Redesigning a nanobody against a Bacteroides glycosyltransferase

The target was a Bacteroides glycosyltransferase family 2 protein, possibly a single domain of it: SPLISVIVPVYNAENYVAKTIDSVLDQTYRNFELILVDDGSEDQTKDILIKYASLHSRIKLICQSNQGQNRARETGANMAAGEYLFFLDADDLIKPLTLQALVDSSDNCRSDLVVSNIFL

The binder was a nanobody (VHH) with this starting sequence: EVQLVESGGGLVQAGGSLRLFCAASGFTFSDYFMSWLRQAPGKRREWVALISDDGIRAYADSVKDRFTISRDNAKNTVSLQMNSLKPEDTAIYFCARLANIGNVVNVKRADYWGQGTQVTVSS

A model of the two together, with the target as the first chain:
């Protein structure tokens, strides 16, 4: 079972980031790490992320000064240990079978059939 | 047909630097994540670095802070600047196109790679 690194850049997402994190924690595929990169949030976001990271050993939290979404993704990618890198936006939800479908489709077909928020 | 042609390898003393180049053709280069892989004698091929279509870069721990991957989408090239080289960096280095779509990439699954270029670091 390959490790999936789910990378979430987060900035001023207090109203939605918890739902996104919960959708990752609810995945049926369990061999994942969740890397949250707080990009210098100024609202309650960081406090929310700290709480999740304290309660779930599979969550890694990295904090940086605000440098933009792509720099936050880059920070997360460089901390990732997974064979798969899955970049997820802080306001997107994934269905419980999303990570399992990614692993299943990559074993049997081209990765171009695996797109964020789409099952095959 | 997809072609990836590596160049710039050679012999260098430990602590030295080399820059590798990869010329890509036969596909829409700007759509793909690109990568460098390496294989030392008697060892499995390992991932070294990747660069996304829009410039997100990641590195293996063993080369972090010493190697820099870059791309030029106008010229369809990927390069790898290798600084502070060590004897354990000795390997054949391959330019690779990763099997990716959208937000997901498998760092171990390359669709194509070239014939490679030899890098030898003497102590």
């Amino acid at each position: 079972s390959p490790l999936i690194s789910v990378i979430v850049p987060v900035y001023n997402a207090e109203n939605y980031v918890a739902k996104t994190i919960d959708s990752v924690l609810d995945q049926t595929y369990r061999n994942f790490e969740l890397i949250l990169v707080d990009d210098g949030s100024e609202d309650q976001t960081k406090d929310i992320l700290i709480k999740y990271a304290s309660l779930h050993s599979r969550i890694k939290l990295i904090c940086q000064s605000n440098q933009g979404q792509n720099r936050a993704r880059e920070t997360g990618a460089n901390m990732a240990a997974g064979e798969y890198l899955f970049f997820l936006d802080a306001d997107d939800l994934i269905k419980p079978l999303t990570l399992q479908a990614l692993v299943d489709s990559s074993d049997n077909c081209r990765s171009d059939l695996v797109v964020s928020n789409i099952f095959l | 047909e997809v072609q990836l042609v590596e160049s710039g390898g050679g012999l260098v003393q430990a602590g030295g630097s080399l820059r590798l180049f990869c010329a890509a053709s036969g596909f829409t280069f700007s759509d793909y994540f690109m990568s460098w892989l390496r294989q030392a004698p008697g060892k499995r091929r390992e991932w070294v670095a990747l660069i996304s279509d829009d410039g997100i870069r990641a590195y293996a721990d063993s080369v972090k802070d010493r190697f820099t991957i870059s791309r030029d989408n106008a010229k369809n090239t990927v390069s790898l600047q290798m600084n502070s080289l060590k004897p354990e960096d000795t390997a054949i280095y391959f330019c690779a196109r990763l099997a990716n779509i959208g937000n997901v990439v498998n760092v171990k699954r390359a669709d194509y790679w070239g014939q490679g270029t030899q890098v030898t670091v003497s102590s």

The site had two main parts. The binder's CDR2 lay against a helical surface formed by target N70, R73, E74, A77 and N78. Its CDR3 ran alongside a target strand and the preceding loop, with binder N103, V105 and V107 pairing backbone to backbone with target F87, L85 and E83, respectively. Residues are numbered sequentially along each chain, without an antibody numbering scheme.

All structures were modeled, so every effect on binding should be read as a prediction rather than a measurement. Each step was made from, and compared with, the parent sequence, meaning the best design up to that point.

Step 1, V105I in CDR3, was disfavored by the calculation. The valine had rested against target L85 while their backbones shared a hydrogen bond. Isoleucine adds just one carbon, yet the variant could not be placed reliably, suggesting little spare room beside the strand.

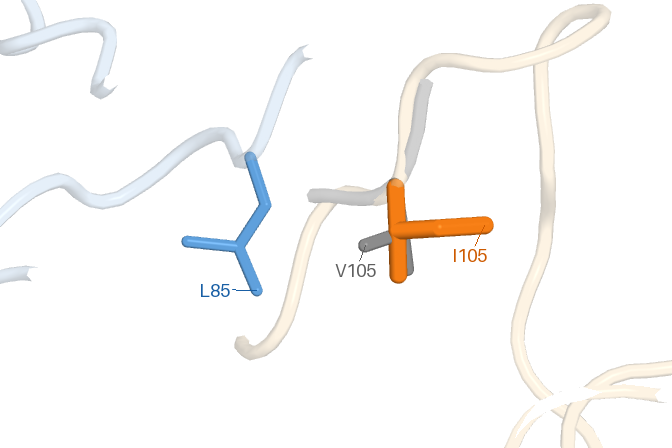
V105I beside target L85, with the old side chain in gray, the new one in orange and the target in blue. These views use one predicted model apiece and draw its polar contacts as dashes; a bond that most other predictions lack is treated as absent in the text.

Step 2 made the neighboring change N106G, which the calculation disfavored. The asparagine had lain against target E83 and Y84 and hydrogen-bonded to both. No dependable complex emerged with glycine, which lacks a side chain and may also have loosened the loop.

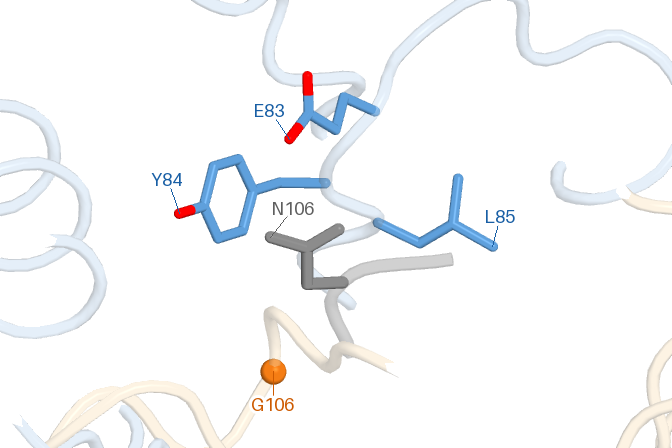
N106G laid onto the earlier design's pose, with target E83, Y84 and L85.

In step 3, I101L in CDR3 left the prediction essentially unchanged. Isoleucine had made no consistent contact, whereas leucine met target L113 as the binder shifted. The added hydrophobic contact brought no evident benefit, and the parent sequence was retained.

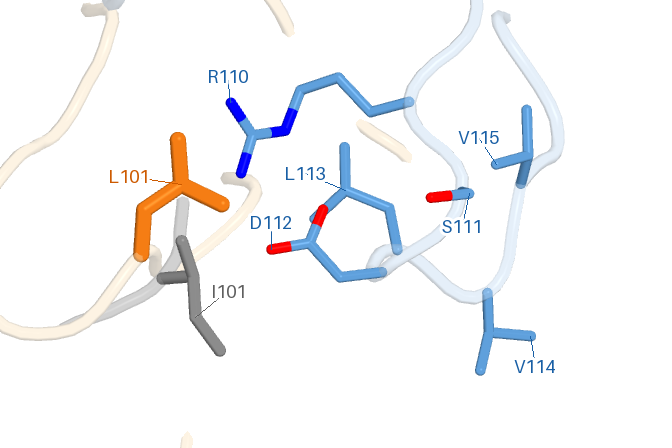
I101L with target residues R110 through V115.

Step 4 combined G55H and R57N in CDR2 and was disfavored. Binder G55 had only grazed target E74, while R57 had formed a salt bridge with E74 and backbone hydrogen bonds to E74 and N78. The variant found no convincing placement. Either added bulk near the helix or the loss of arginine could have been responsible.

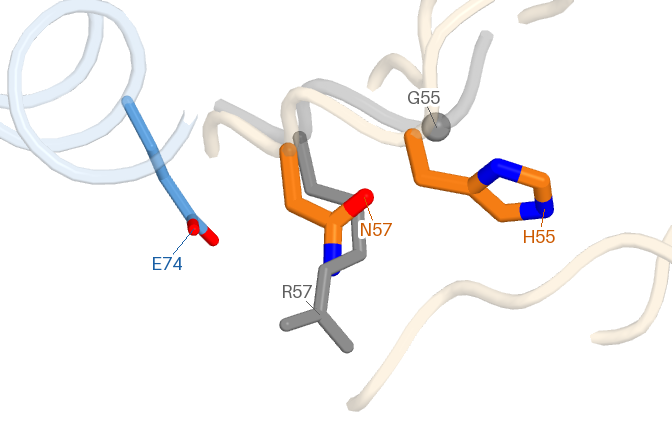
G55H and R57N with target E74.

Step 5 paired I56G with A58V in CDR2, and the calculation disfavored the pair. Binder I56 had covered target N70, R73 and E74, and A58 had touched target A77. The model could not settle on a complex, and this step alone could not separate the two changes.

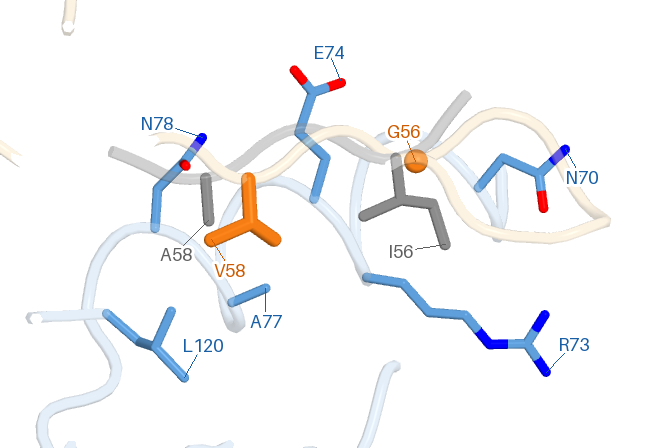
I56G and A58V with target N70, R73, E74, A77 and N78.

Step 6, A58V alone, was strongly favored. Where alanine had reached only target A77, valine contacted both A77 and N78, probably covering the helical surface more fully. The gain came despite the loss of a hydrogen bond from binder N106 to target Y84. It also identified I56G as the harmful change in step 5, where it had masked a useful partner. A58V entered the parent sequence.

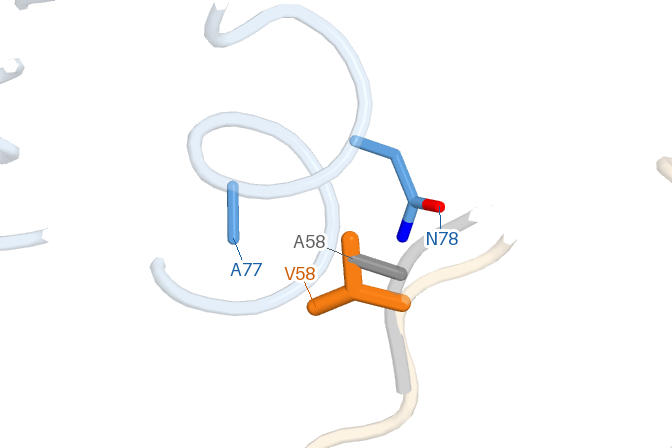
A58V with target A77 and N78.

Step 7 introduced R57T in CDR2 and was strongly disfavored. Threonine preserved the backbone hydrogen bonds to target E74 and N78 but replaced the E74 salt bridge with a hydrogen bond. The binder moved, losing the packing of its N103 against target F87 and of its W113 against target N117. Arginine's reach or charge may have helped to set an orientation that suited both loops.

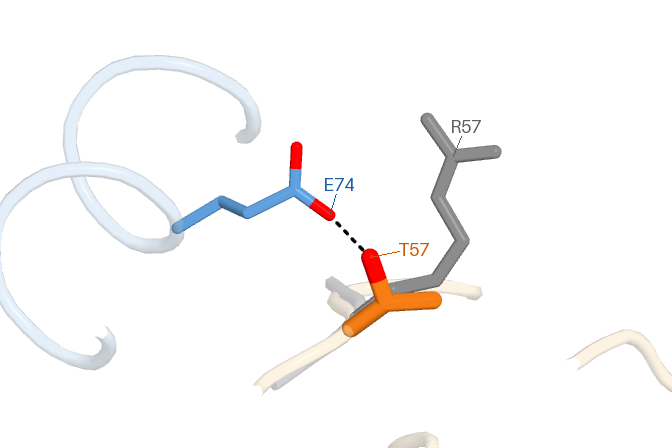
R57T with target E74.

In step 8, the CDR3 changes I101G and K108D were heavily disfavored. Binder I101 had lacked a stable partner, but K108 had leaned against target E83. No reliable arrangement was found for the variant. Aspartate near a glutamate could have caused repulsion, and glycine could have made the loop too flexible, but neither change was tested alone.

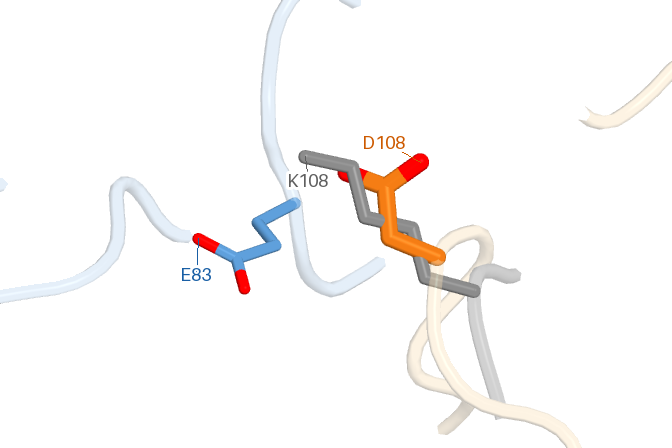
K108D with target E83.

Step 9 brought together N106H and A110G in CDR3, which the calculation disfavored by a wide margin. In the parent sequence, N106 hydrogen-bonded to target E83 and sat against E83 and Y84, while A110 had no lasting contact. The variant's position was too uncertain to show what had become of these interactions.

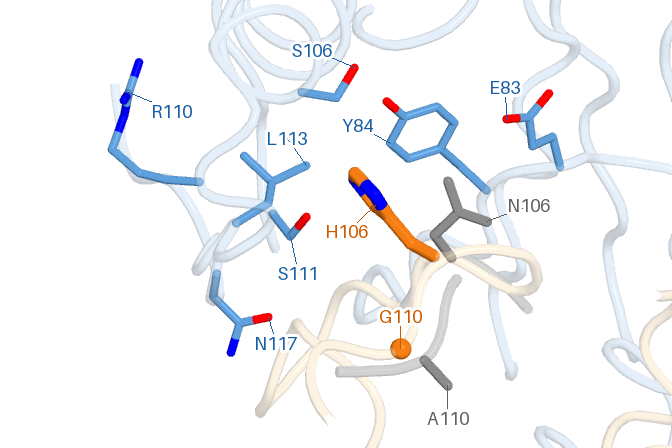
N106H and A110G with target residues including E83, Y84, S106 and R110.

Step 10, R57T with N106H, was strongly disfavored. It altered both the CDR2 residue that paired with target E74 and the CDR3 residue that bonded to target E83, and it gave no well-defined complex. Because R57T had already been costly alone, the result said little about histidine.

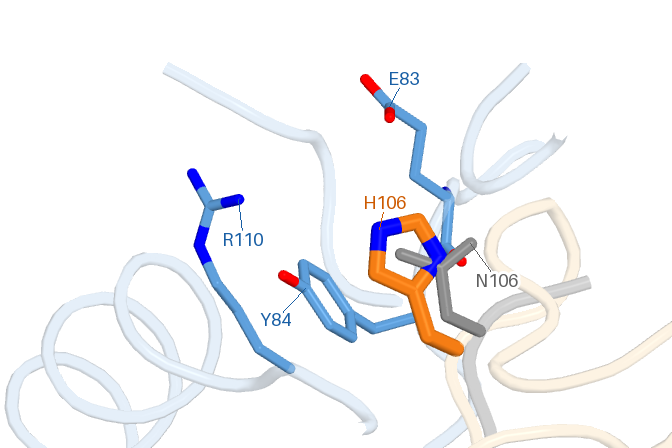
N106H with target E83, Y84 and R110.

Step 11 made N106H by itself, and the calculation strongly disfavored it. Histidine still lay against target Y84 but lost both the hydrogen bond and the packing with E83. As the binder shifted, its K108 also left E83 and its W113 left target N117. In this sequence, the larger ring apparently could not serve E83 as asparagine had.

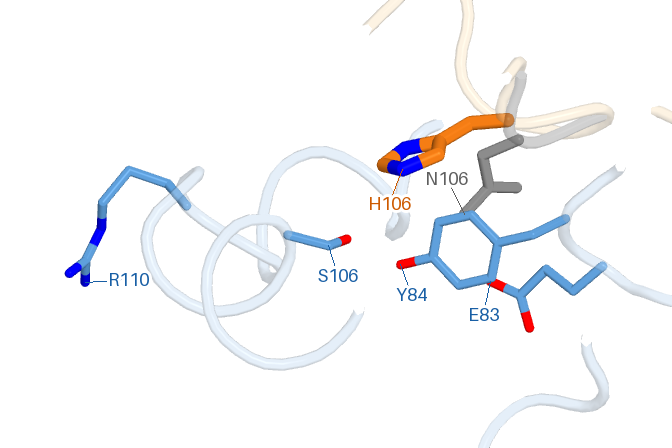
N106H with target E83, Y84, S106 and R110.

Step 12 repeated V105I, now in the presence of V58, and was heavily disfavored. Isoleucine kept the backbone hydrogen bond to target L85 but no longer nestled against it. In the altered complex, binder N106 traded its E83 contacts for a hydrogen bond to target Y84, binder W113 lost target N117, and binder R57 approached the like charge of target R71. Together with step 1, this suggested that valine's size mattered for seating the loop.

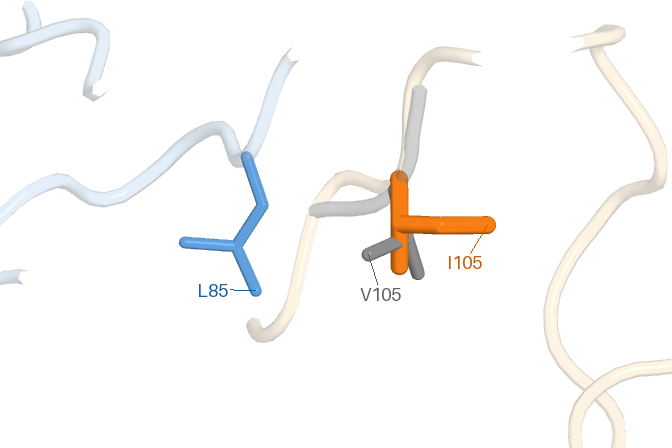
V105I with target L85.

In step 13, the reversion V58A and the CDR3 change V107L were strongly disfavored together. Alanine gave up the contact with target N78. Leucine reproduced valine's backbone bond to target E83 and its packing with E83 and L85, although the binder moved and its N106 exchanged E83 for a hydrogen bond to Y84. Undoing step 6 could have explained the loss, so the effect of leucine remained uncertain.

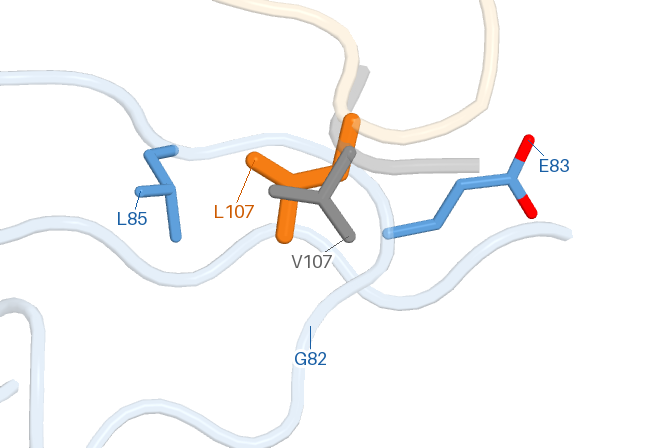
V107L with target G82, E83 and L85.

Step 14 combined N106H with V107R and was favored by the calculation. Arginine kept the backbone pairing with target E83 and replaced valine's packing against E83 and L85 with hydrogen bonds to the backbone of target A80 and G82. Its long side chain, tipped with hydrogen-bond donors, is well suited to the exposed carbonyls of a loop. With the binder repositioned, H106 bonded to E83 and lay against both E83 and Y84, although binder K108 and W113 lost their contacts with target E83 and N117.

This variant differed from that of step 11 only by V107R, so arginine accounted for the recovery, perhaps by holding the loop where histidine could fit. Whether histidine was better than asparagine in this setting was not established. Both changes passed into the parent sequence.

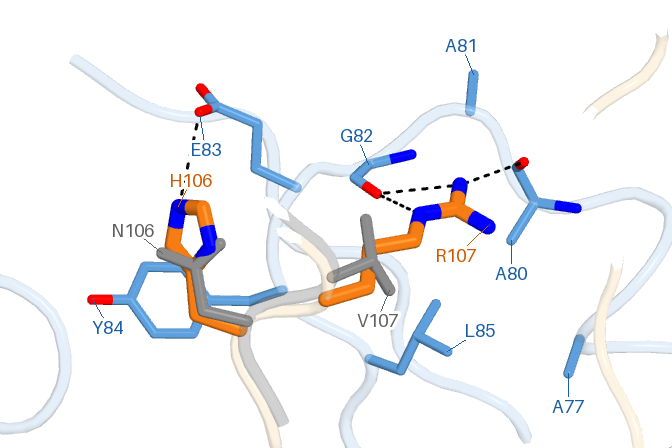
N106H and V107R with target A77 and A80 through L85.

Step 15, D54H in CDR2 with R107D in CDR3, was disfavored by a large margin. Binder D54 had hydrogen-bonded to target N70, and R107 to the backbone of target A80 and G82. The variant yielded no trustworthy placement. An aspartate side chain is short and cannot normally donate to carbonyls, which offered a plausible explanation, but D54H may have contributed.

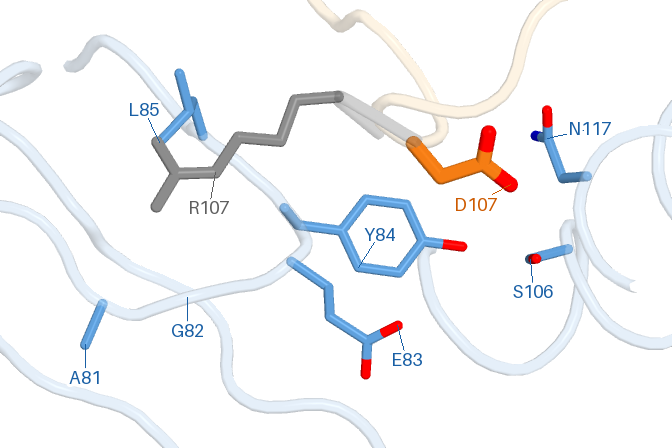
R107D laid onto the earlier design's pose, with target residues including A81 through L85.

Step 16 introduced A99I and K108T in CDR3, and the calculation favored them. Neither position had held a persistent contact in the parent sequence. Afterward, I99 just brushed target C109, T108 still had no regular partner, and the binder had shifted. These contacts did not explain the gain, and neither change could be credited separately. Both were carried forward.

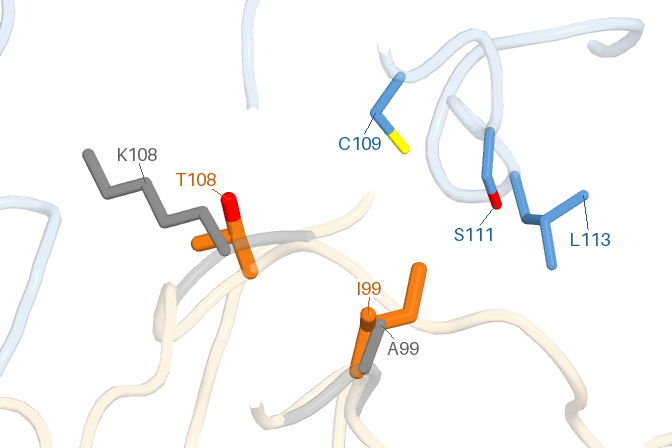
A99I and K108T with target C109, S111 and L113.

In step 17, I56S in CDR2 was strongly disfavored. Isoleucine had fitted against target N70, R73 and E74, whereas serine scarcely reached them. The binder moved, and its D54 exchanged a hydrogen bond with N70 for a salt bridge with R73. As with glycine in step 5, the likely cost was lost nonpolar bulk, since even charged helix residues offer carbon-rich stems for a hydrophobic side chain to cover.

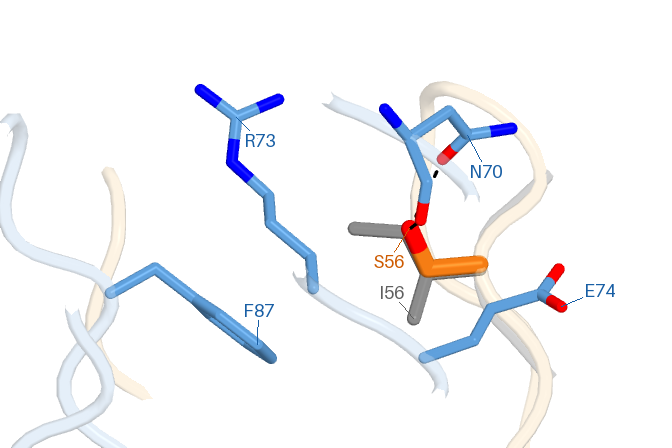
I56S with target N70, R73, E74 and F87.

Step 18 paired V58Y with the reversion H106N, and the calculation heavily disfavored the result. Binder V58 had contacted target A77 and N78, while H106 had bonded to target E83 and rested against E83 and Y84. No clear binding arrangement emerged. Tyrosine may have been too large for the space beside the helix, although its effect could not be separated from the reversion.

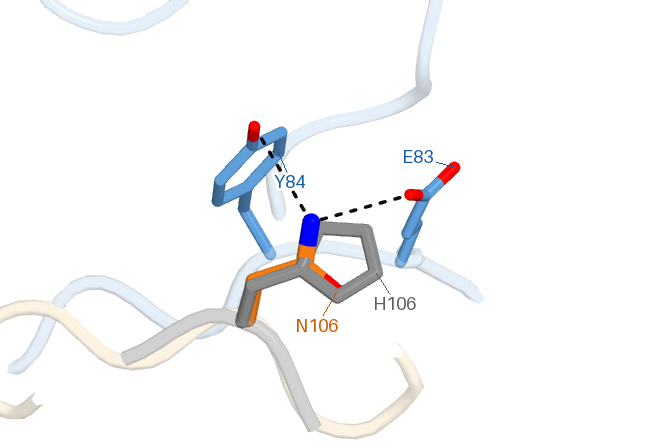
H106N with target E83 and Y84.

The best design was therefore that of step 16, carrying A58V, A99I, N106H, V107R and K108T. The calculation strongly favored it over the starting nanobody, and its interface was predicted with confidence. Its sequence was: EVQLVESGGGLVQAGGSLRLFCAASGFTFSDYFMSWLRQAPGKRREWVALISDDGIRVYADSVKDRFTISRDNAKNTVSLQMNSLKPEDTAIYFCARLINIGNVVHRTRADYWGQGTQVTVSS

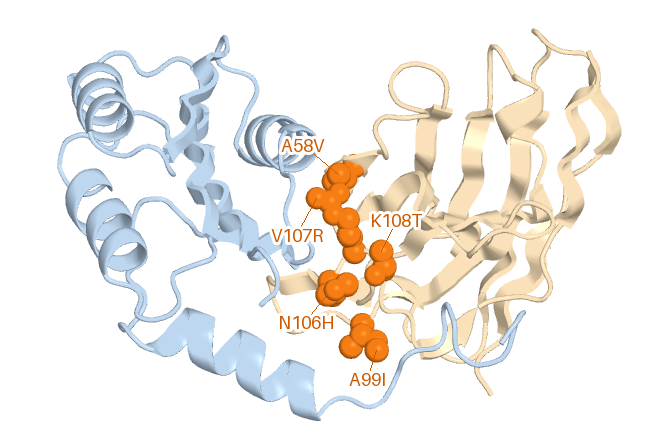
The final complex, with the target in pale blue, the binder in pale orange and the side chains that differ from the start as orange spheres.

On the helical part of this target, the predictions favored aliphatic side chains of the appropriate size: isoleucine at binder position 56 over target N70, R73 and E74, and valine at 58 against A77 and N78. Hydrogen bonds surrounded them, from binder D54 to target N70 and from binder R57, Y59 and framework K64 to target N78. Arginine was preferred to threonine at 57, although the final model showed only its backbone bonds, without the E74 salt bridge.

Along the strand and loop, the predictions favored backbone pairing through binder positions 103, 105 and 107, with valine at 105, a polar residue at 106 able to bond to target E83, and arginine at 107 reaching the backbone of target A80 and G82. Binder F33 against target F87, V104 against F86 and L102, and R109 bonded to S106 completed the interface but were never varied. Binder I99 and T108 were supported only as a pair. The changes to avoid, by these predictions, were shrinking I56 or V58, shortening R57, enlarging V105 to isoleucine, and placing at 106 either glycine or a histidine unaccompanied by R107. Tyrosine at 58 and aspartate at 107 or 108 were also suspect, though each appeared only alongside another change.